Q: The target is a mycobacterial deazaflavin-dependent oxidoreductase of the nitroreductase family: MAGSKYWYTALLRHTGRRSGKSYATPLMAMRVRDGFLIALPYGTNVDWLRNVQVAGRASLQLRGQTYEVADPVIVDPATALPQLSATMRNAIRWLGVKNYLKLRRASTAITSAPGFPFDSA

The starting binder is a nanobody, numbered sequentially along its chain: QVQLVESGGGLVQAGGSLRLSCAASGSISSILSMGWYRQAPGKQRELVATITSNGFIFYADSVKGRFTISRDNAKNTVYLQMNSLKPEDTAVYYCRHLIRYSDDVNDYWGQGTQVTVSS

A model of the two together, with the target as the first chain:
């Protein structure tokens, strides 16, 4: 299928908003200029998405590379991605999902306040 | 470098109200998220409320309907209005800001403010 070559299975690591524990969720991701587009085929009311929105950041593994990602924004395809090629827009249209999560790449080291680590699990 | 200063904690009787404030100062370029976490003795830190730069608001189930998070972006300040307080709300409350500077994204945490709710 022509559109499927831009979508990869990725592993998103996120912090549970209630437990503080780290979880990993497999999902479909596409690389874009400044980050990643993640399909939301089950809508926006899912626990992993809530965790990412609350934390504002996550870790994404795609094609053997690990990326720190931040600034989650729920987008529809028509309004959020002006720099996508026509082929990439067709790949989005082919998938037919109504909502996507945009995540920006970050190069950040995680900094915790003394005596209060953020991601202890 | 960024410093967060919480205020507004204290001792209150059950059913009472408190308002927490957390002001950020220092080198601030973009605040992605502001929020409140709490930790009771012997328990893990838990989320209380978060407000993001794009306007999403999240509350822990235990505080929905009683607590309200808000922000003043001009002052880089987040607030937590806590109404109908219960003894179970007793904890140290920490503010959190997630701040982007260029490509770097870092968490900043306040020193904490004690909230004690008596029966």
């Amino acid at each position: 299928m022509a559109g499927s070559k831009y979508w990869y299975t990725a592993l998103l690591r996120h912090t549970g908003r209630r437990s503080g524990k780290s979880y990993a969720t497999p999902l479909m991701a596409m690389r874009v200029r400044d980050g990643f587009l993640i399909a939301l085929p089950y809508g926006t009311n899912v626990d992993w998405l809530r965790n990412v929105q609350v934390a504002g950041r996550a870790s994404l593994q795609l094609r053997g590379q690990t990326y720190e990602v931040a600034d989650p924004v729920i987008v529809d395809p028509a309004t959020a991605l002006p720099q996508l090629s026509a082929t990439m827009r067709n790949a989005i249209r082919w998938l037919g999902v109504k909502n996507y999560l945009k995540l920006r790449r970050a190069s950040t080291a995680i900094t915790s306040a003394p005596g209060f680590p953020f991601d202890s699990a | 470098q960024v410093q967060l200063v919480e205020s507004g904690g204290g001792l209150v009787q059950a059913g009472g109200s408190l308002r927490l404030s957390c002001a950020a100062s220092g080198s601030i370029s973009s605040i992605l998220s502001m929020g409140w976490y709490r930790q009771a003795p012997g328990k893990q830190r838990e989320l209380v409320a978060t407000i993001t730069s794009n306007g999403f608001i999240f509350y822990a189930d235990s505080v929905k309907g009683r607590f309200t998070i808000s922000r003043d972006n001009a002052k880089n300040t987040v607030y937590l209005q806590m109404n109908s307080l219960k003894p179970e709300d007793t904890a140290v409350y920490y503010c959190r800001h997630l701040i982007r500077y260029s490509d770097d994204v870092n968490d900043y945490w306040g020193q904490g403010t004690q909230v004690t709710v008596s029966s």

How does it sit?

A: Its CDR2 and framework cover target Gln53 and Val54, while CDR3 reaches from there past target Arg57 and Ala70 to Ser107. All structures here, and all gains or losses in binding, are computed rather than measured.

Q: Binder Arg100, in CDR3, lies near the like charge of target Arg104. Does changing arginine 100 to tryptophan disrupt association?

A: Yes, severely, in the prediction. No reliable pose emerges, and the contacts don't explain why. The starting sequence remains the working design.

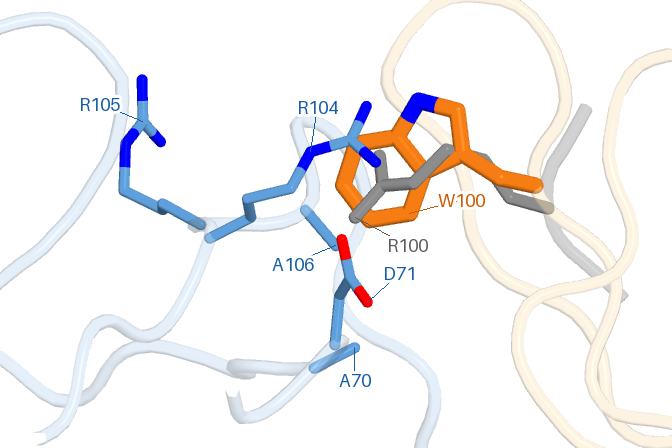
Arginine 100 to tryptophan near target Asp71 and Arg104, with the old side chain gray, the new one orange and target residues blue. Only one of the repeated predictions is pictured each time, with dashes for its possible hydrogen bonds; the text counts only contacts that most of the models share.

Q: Binder Ser33, in CDR1, grazes target Val54. Would serine 33 to methionine make the binder better?

A: Probably not; it looks far worse. The candidate finds no dependable placement, perhaps because methionine is too long for this spot.

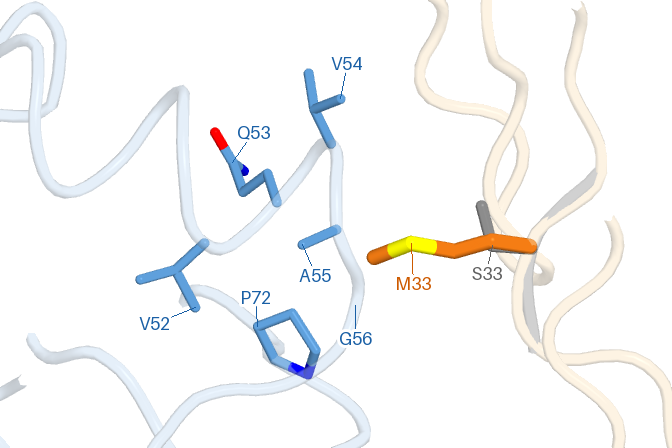
Serine 33 to methionine, overlaid on the earlier pose, near target Gln53 and Val54.

Q: From that same light contact, is binding diminished with serine 33 to asparagine?

A: No; predicted binding is greatly enhanced, and this becomes the working design. Asn33 hydrogen-bonds to the backbone of target Gln53 and Val54, which its amide probably reaches better than serine's short hydroxyl. Binder Arg100 also gains a salt bridge to target Asp71, while binder Asn54 loses its hydrogen bond to target Pro72.

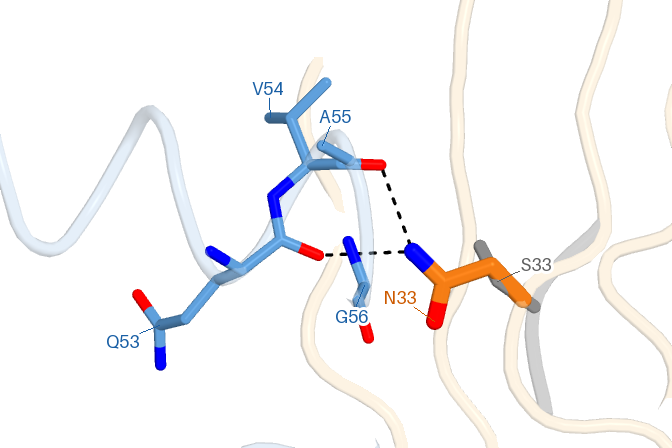
Serine 33 to asparagine beside target Gln53 and Val54.

Q: Binder Thr50, in CDR2, rests on target Val54, and Tyr108, in CDR3, brushes target Ala113. What is your verdict on threonine 50 to serine with tyrosine 108 to phenylalanine?

A: A predicted hindrance. Ser50 hardly reaches Val54 and Phe108 makes no steady contact. Binder Phe56 leaves target Arg50, and the Asp71 salt bridge goes. Losing threonine's methyl may loosen the fit, though either substitution could be responsible.

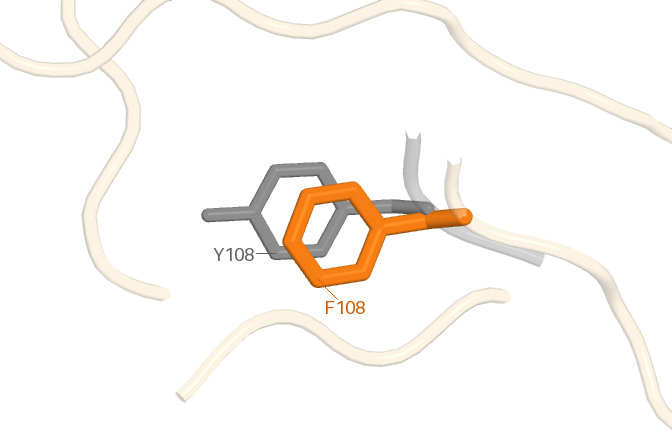
Tyrosine 108 to phenylalanine, with no target residue close enough to draw.

Q: In CDR3, binder Asp104 hydrogen-bonds to target Ser107 and touches Ala109, while Asp107 pairs with target Arg57. Aspartate 104 to asparagine with aspartate 107 to glycine: keep, cut, or indifferent?

A: Cut; predicted binding worsens sharply, with no credible pose. Removing the partner of Arg57 is a plausible cause, but it isn't isolated here.

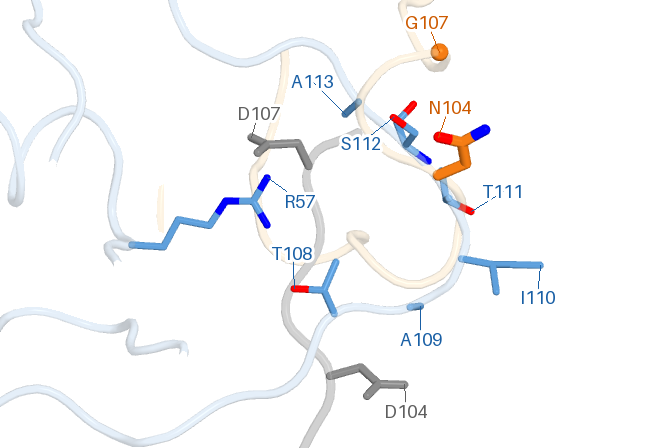
Aspartate 104 to asparagine and aspartate 107 to glycine, overlaid on the earlier pose, near target Arg57 and Ala109.

Q: Binder Leu32, in CDR1, leans on target Asp71. Does leucine 32 to phenylalanine disrupt association?

A: Yes, it is predicted to disrupt it badly. The complex no longer settles, possibly because a rigid ring cannot fit where leucine does.

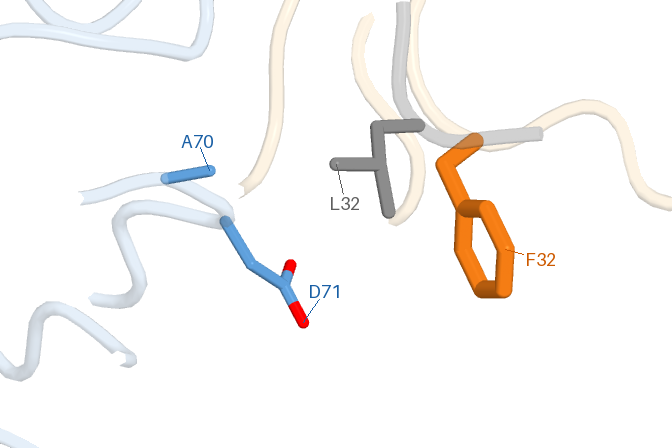
Leucine 32 to phenylalanine, overlaid on the earlier pose, near target Ala70 and Asp71.

Q: Binder Arg100 now pairs with target Asp71, still near Arg104. Would arginine 100 to tryptophan improve this working design?

A: Probably not; it looks worse. The nanobody docks differently, with Trp100 against target Leu37, Pro77, Ala80, Leu84, Met88 and Ile92. The salt bridge is gone, and the ring seems drawn to a competing hydrophobic patch.

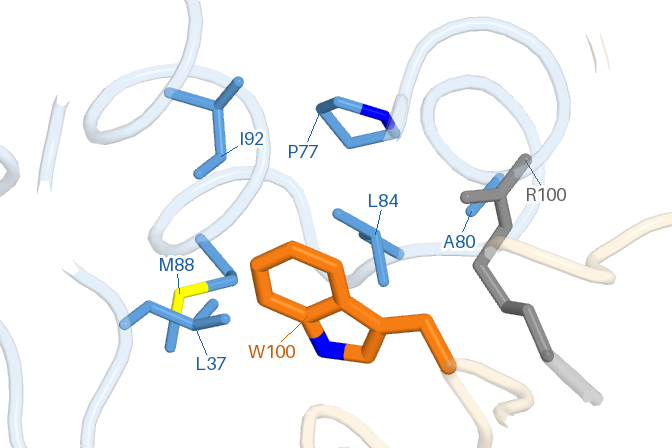
Arginine 100 to tryptophan, with the old binder overlaid on the new pose, near target Leu37, Leu84 and Met88.

Q: Binder Arg96, in CDR3, hydrogen-bonds to the backbone of target Val54 and Ala55 and lies against Ala55, close to positive Arg57. Is binding diminished with arginine 96 to tyrosine?

A: Yes, greatly diminished in the model, with no trustworthy pose. Arginine's hydrogen bonds probably outweigh the nearby repulsion, and tyrosine is unlikely to reproduce them.

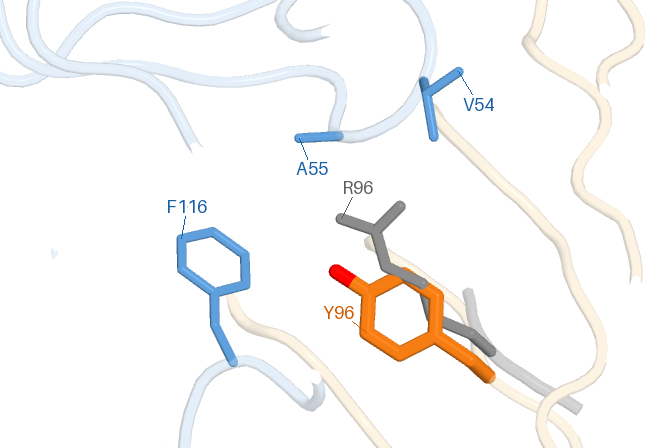
Arginine 96 to tyrosine near target Val54 and Ala55.

Q: Binder Asp107 holds its salt bridge to target Arg57. Is aspartate 107 to valine a help, a hindrance, or neither?

A: A large predicted hindrance. The pose shifts: Val107 meets target Asp119, which also pairs with binder Arg96, and binder Arg45 and Phe56 lose their packing. The original salt bridge apparently keeps the nanobody aligned.

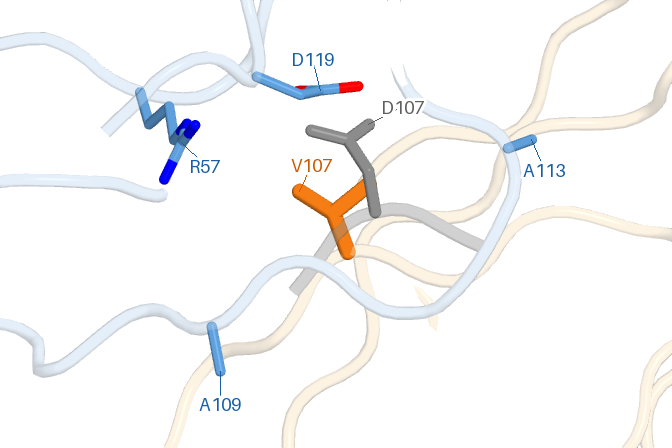
Aspartate 107 to valine with target Arg57 and Asp119.

Q: Binder Phe56, in CDR2, covers target Arg50 and Gln53, while Asp104 contacts target Ser107 and Ala109. What is your call on phenylalanine 56 to leucine with aspartate 104 to glutamine?

A: Keep; computed binding improves, and both enter the working design. Leu56 only skims target Gln53, and Gln104 skims target Ser107 and Thr108. These lighter contacts don't explain the gain, and neither substitution can take the credit alone.

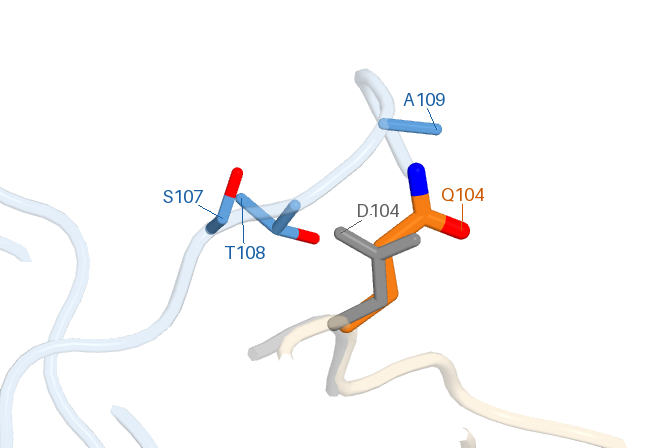
Aspartate 104 to glutamine near target Ser107 and Thr108.

Q: Binder Asn33 bonds to the backbone of target Gln53 and Val54, and Arg100 now lies against target Arg104. Does asparagine 33 to isoleucine with arginine 100 to alanine disrupt association?

A: Yes, heavily, by prediction, leaving no convincing pose. Isoleucine cannot make asparagine's side-chain hydrogen bonds, though shortening residue 100 may contribute too.

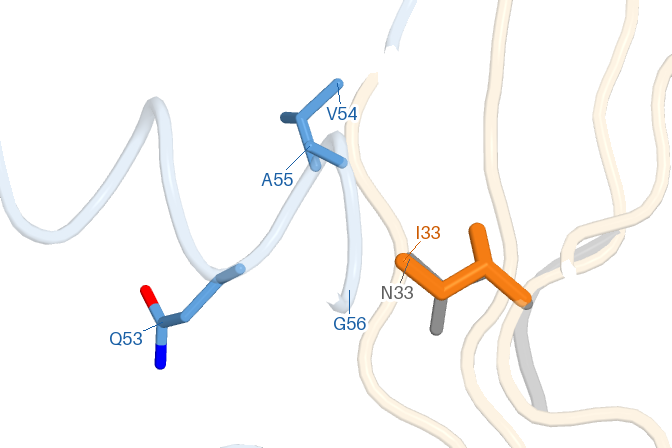
Asparagine 33 to isoleucine, overlaid on the earlier pose, near target Gln53 and Val54.

Q: Binder Phe58, in CDR2, sits on target Arg50, Gln53 and Val54. Would phenylalanine 58 to isoleucine make the binder better?

A: Probably not; it looks unchanged, so Phe58 stays. Isoleucine covers the same residues, suggesting that hydrophobic bulk suffices without a ring. Contacts added elsewhere, including binder Ser53 to target Asp71, bring no net gain.

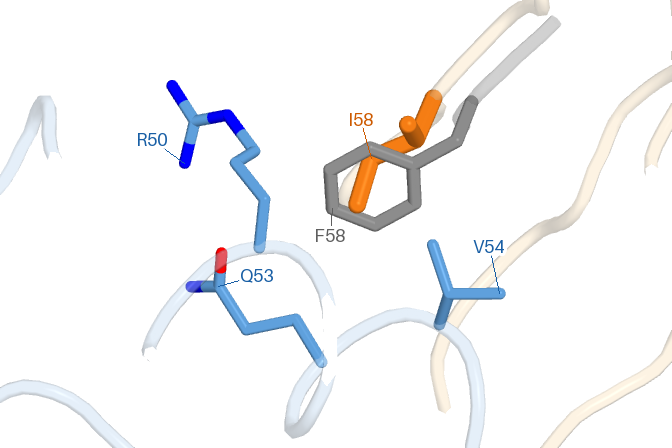
Phenylalanine 58 to isoleucine against target Arg50, Gln53 and Val54.

Q: Binder Val105, in CDR3, nestles against target Ala70 and Ala106, and its backbone bonds to target Thr108. Is binding diminished with valine 105 to glycine?

A: Yes, predicted binding falls steeply. The pose moves, Gly105 scarcely meets target Arg57, and binder Leu98 lifts off that residue. Glycine probably leaves a gap and slackens the loop.

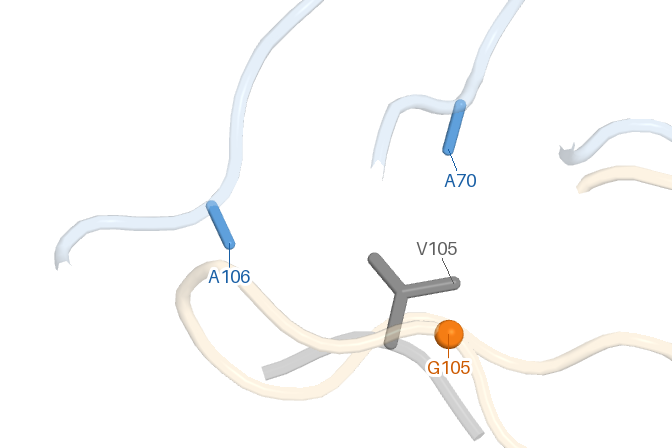
Valine 105 to glycine near target Ala70 and Ala106.

Q: Binder Leu32 rests on target Asp71, and Thr50 on target Val54. What is your verdict on leucine 32 to proline with threonine 50 to serine?

A: A major predicted hindrance, with no stable placement. Proline may distort CDR1 while serine thins the packing, but their effects can't be separated.

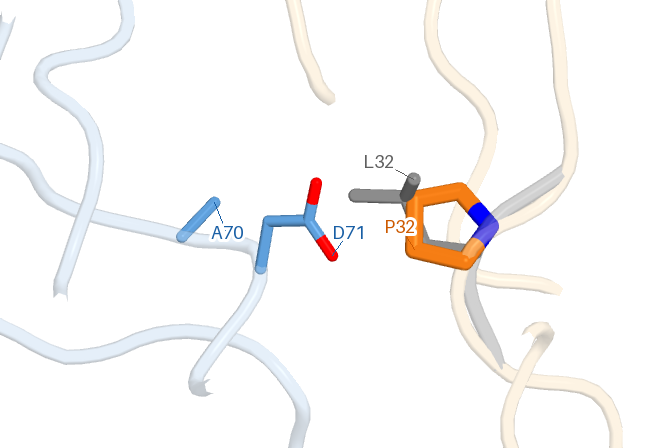
Leucine 32 to proline, overlaid on the earlier pose, near target Ala70 and Asp71.

Q: Binder Ser53, in CDR2, just reaches target Asp71. Serine 53 to histidine: keep, cut, or indifferent?

A: Indifferent; predicted binding is flat, and serine stays. Histidine touches Asp71 just as lightly, so there seems to be spare room here.

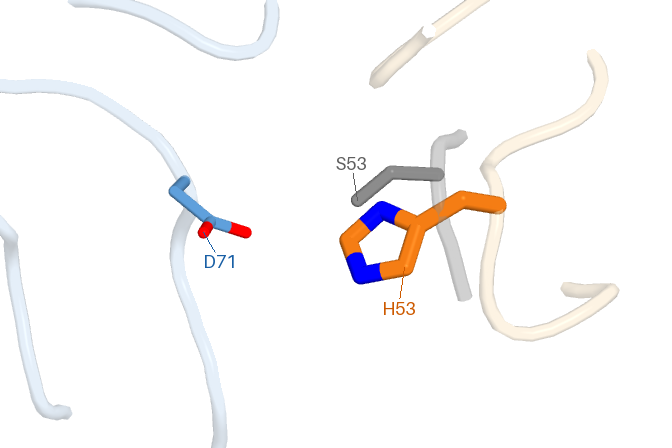
Serine 53 to histidine near target Asp71.

Q: Binder Gln104 skims target Ser107 and Thr108. Does glutamine 104 to serine disrupt association?

A: No, modelled association is about the same, and glutamine stays. Serine still brushes Ser107, suggesting that this side chain contributes little directly.

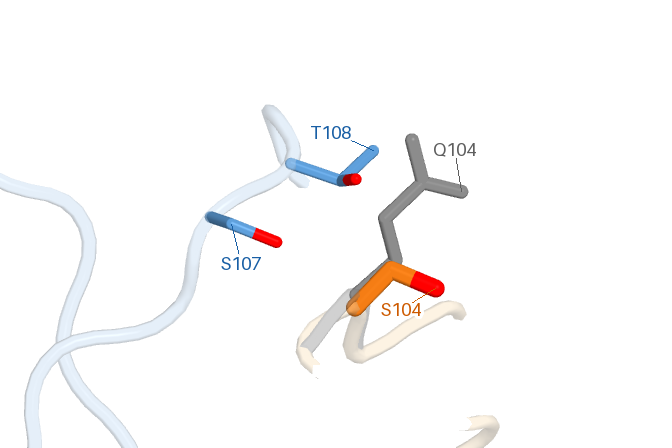
Glutamine 104 to serine near target Ser107 and Thr108.

Q: Binder Arg100 lies against the like-charged target Arg104. With Asn33, Leu56 and Gln104 in place, would arginine 100 to tryptophan make the binder better?

A: Probably, yes, and it joins the working design. Trp100 packs against target Ala70, Arg104 and Ala106. Binder Ser53 gains a hydrogen bond to target Asp71, while binder Val105 leaves Ala106. The ring plausibly replaces repulsion with packing. Its earlier failures suggest that it needs the surrounding substitutions, and Arg100 no longer has a salt bridge to give up.

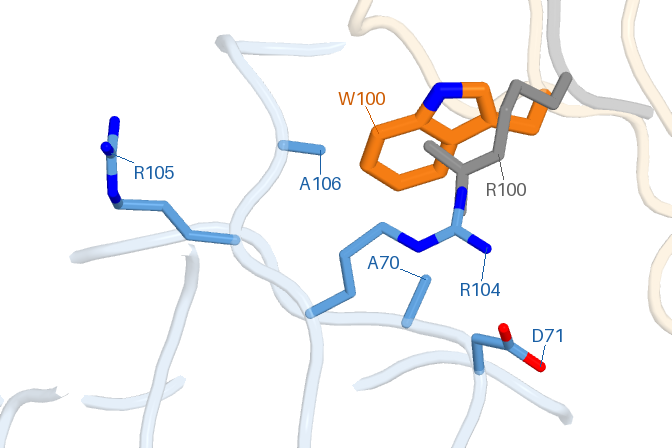
Arginine 100 to tryptophan against target Ala70, Arg104 and Ala106.

Q: Binder Asn33 still bonds to the backbone of target Gln53 and Val54. Is binding diminished with asparagine 33 to aspartate?

A: Yes, drastically in the prediction, and no clear pose remains. Aspartate has nearly the same shape but is charged and lacks the amide's donor hydrogens, which suggests that asparagine donates to backbone carbonyls.

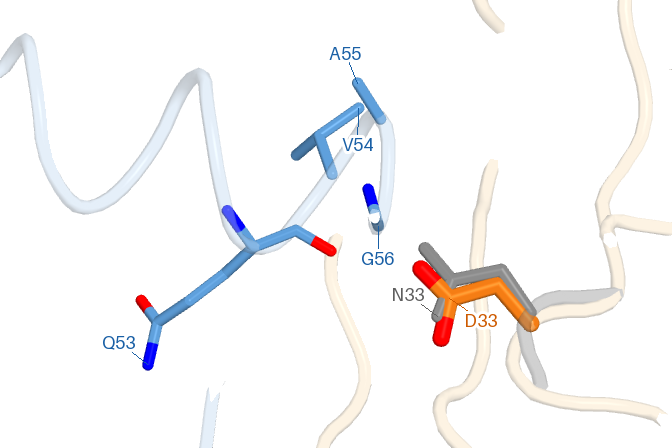
Asparagine 33 to aspartate, overlaid on the earlier pose, near target Gln53 and Val54.

Q: Binder Leu32 touches target Asp71, beside Asn33 with its bonds to the target backbone. Is leucine 32 to alanine with asparagine 33 to valine a help, a hindrance, or neither?

A: A large predicted hindrance, without a reliable pose. Alanine offers less packing and valine has no hydrogen-bonding side chain; either could account for it.

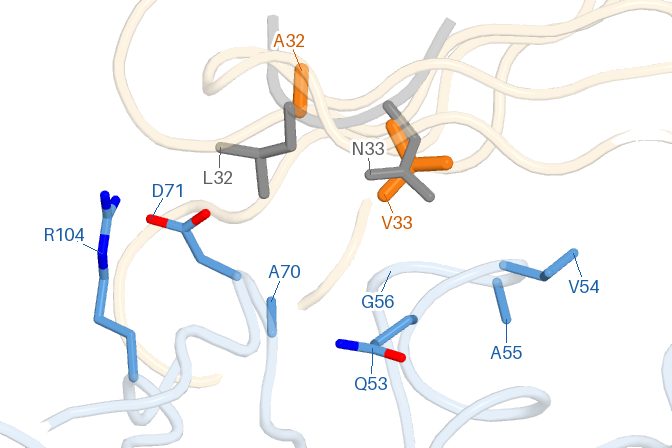
Leucine 32 to alanine and asparagine 33 to valine, overlaid on the earlier pose, near target Val54 and Asp71.

Q: Which design comes out best?

A: The one carrying Asn33, Leu56, Trp100 and Gln104, with a confidently modelled interface and predicted binding far better than the start: QVQLVESGGGLVQAGGSLRLSCAASGSISSILNMGWYRQAPGKQRELVATITSNGLIFYADSVKGRFTISRDNAKNTVYLQMNSLKPEDTAVYYCRHLIWYSDQVNDYWGQGTQVTVSS

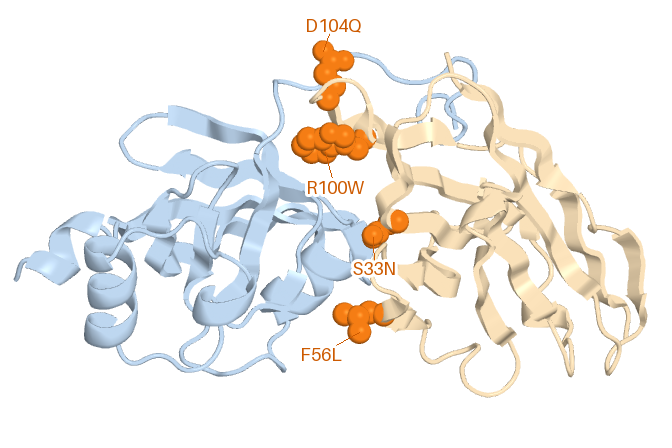
The final complex, with the target pale blue, the binder pale orange and side chains that differ from the start as orange spheres.

Q: What does this target want from a binder?

A: The predictions favor hydrogen-bond donors facing the backbone of target Gln53 to Ala55, supplied by binder Asn33 and Arg96, and an acid at binder 107 for target Arg57. They favor leucine at binder 32 against target Asp71, valine at 105 against target Ala70, and hydrophobic cover for target Val54 from binder 58 and probably Thr50. Tryptophan at binder 100 suits the surface by target Arg104, but only once the other substitutions are present. Binder 53 and 104 tolerate the polar alternatives tried.

They disfavor hydrophobic or acidic residues at binder 33, aromatic rings at 32 or 96, glycine at 105, and losing the charge at 107.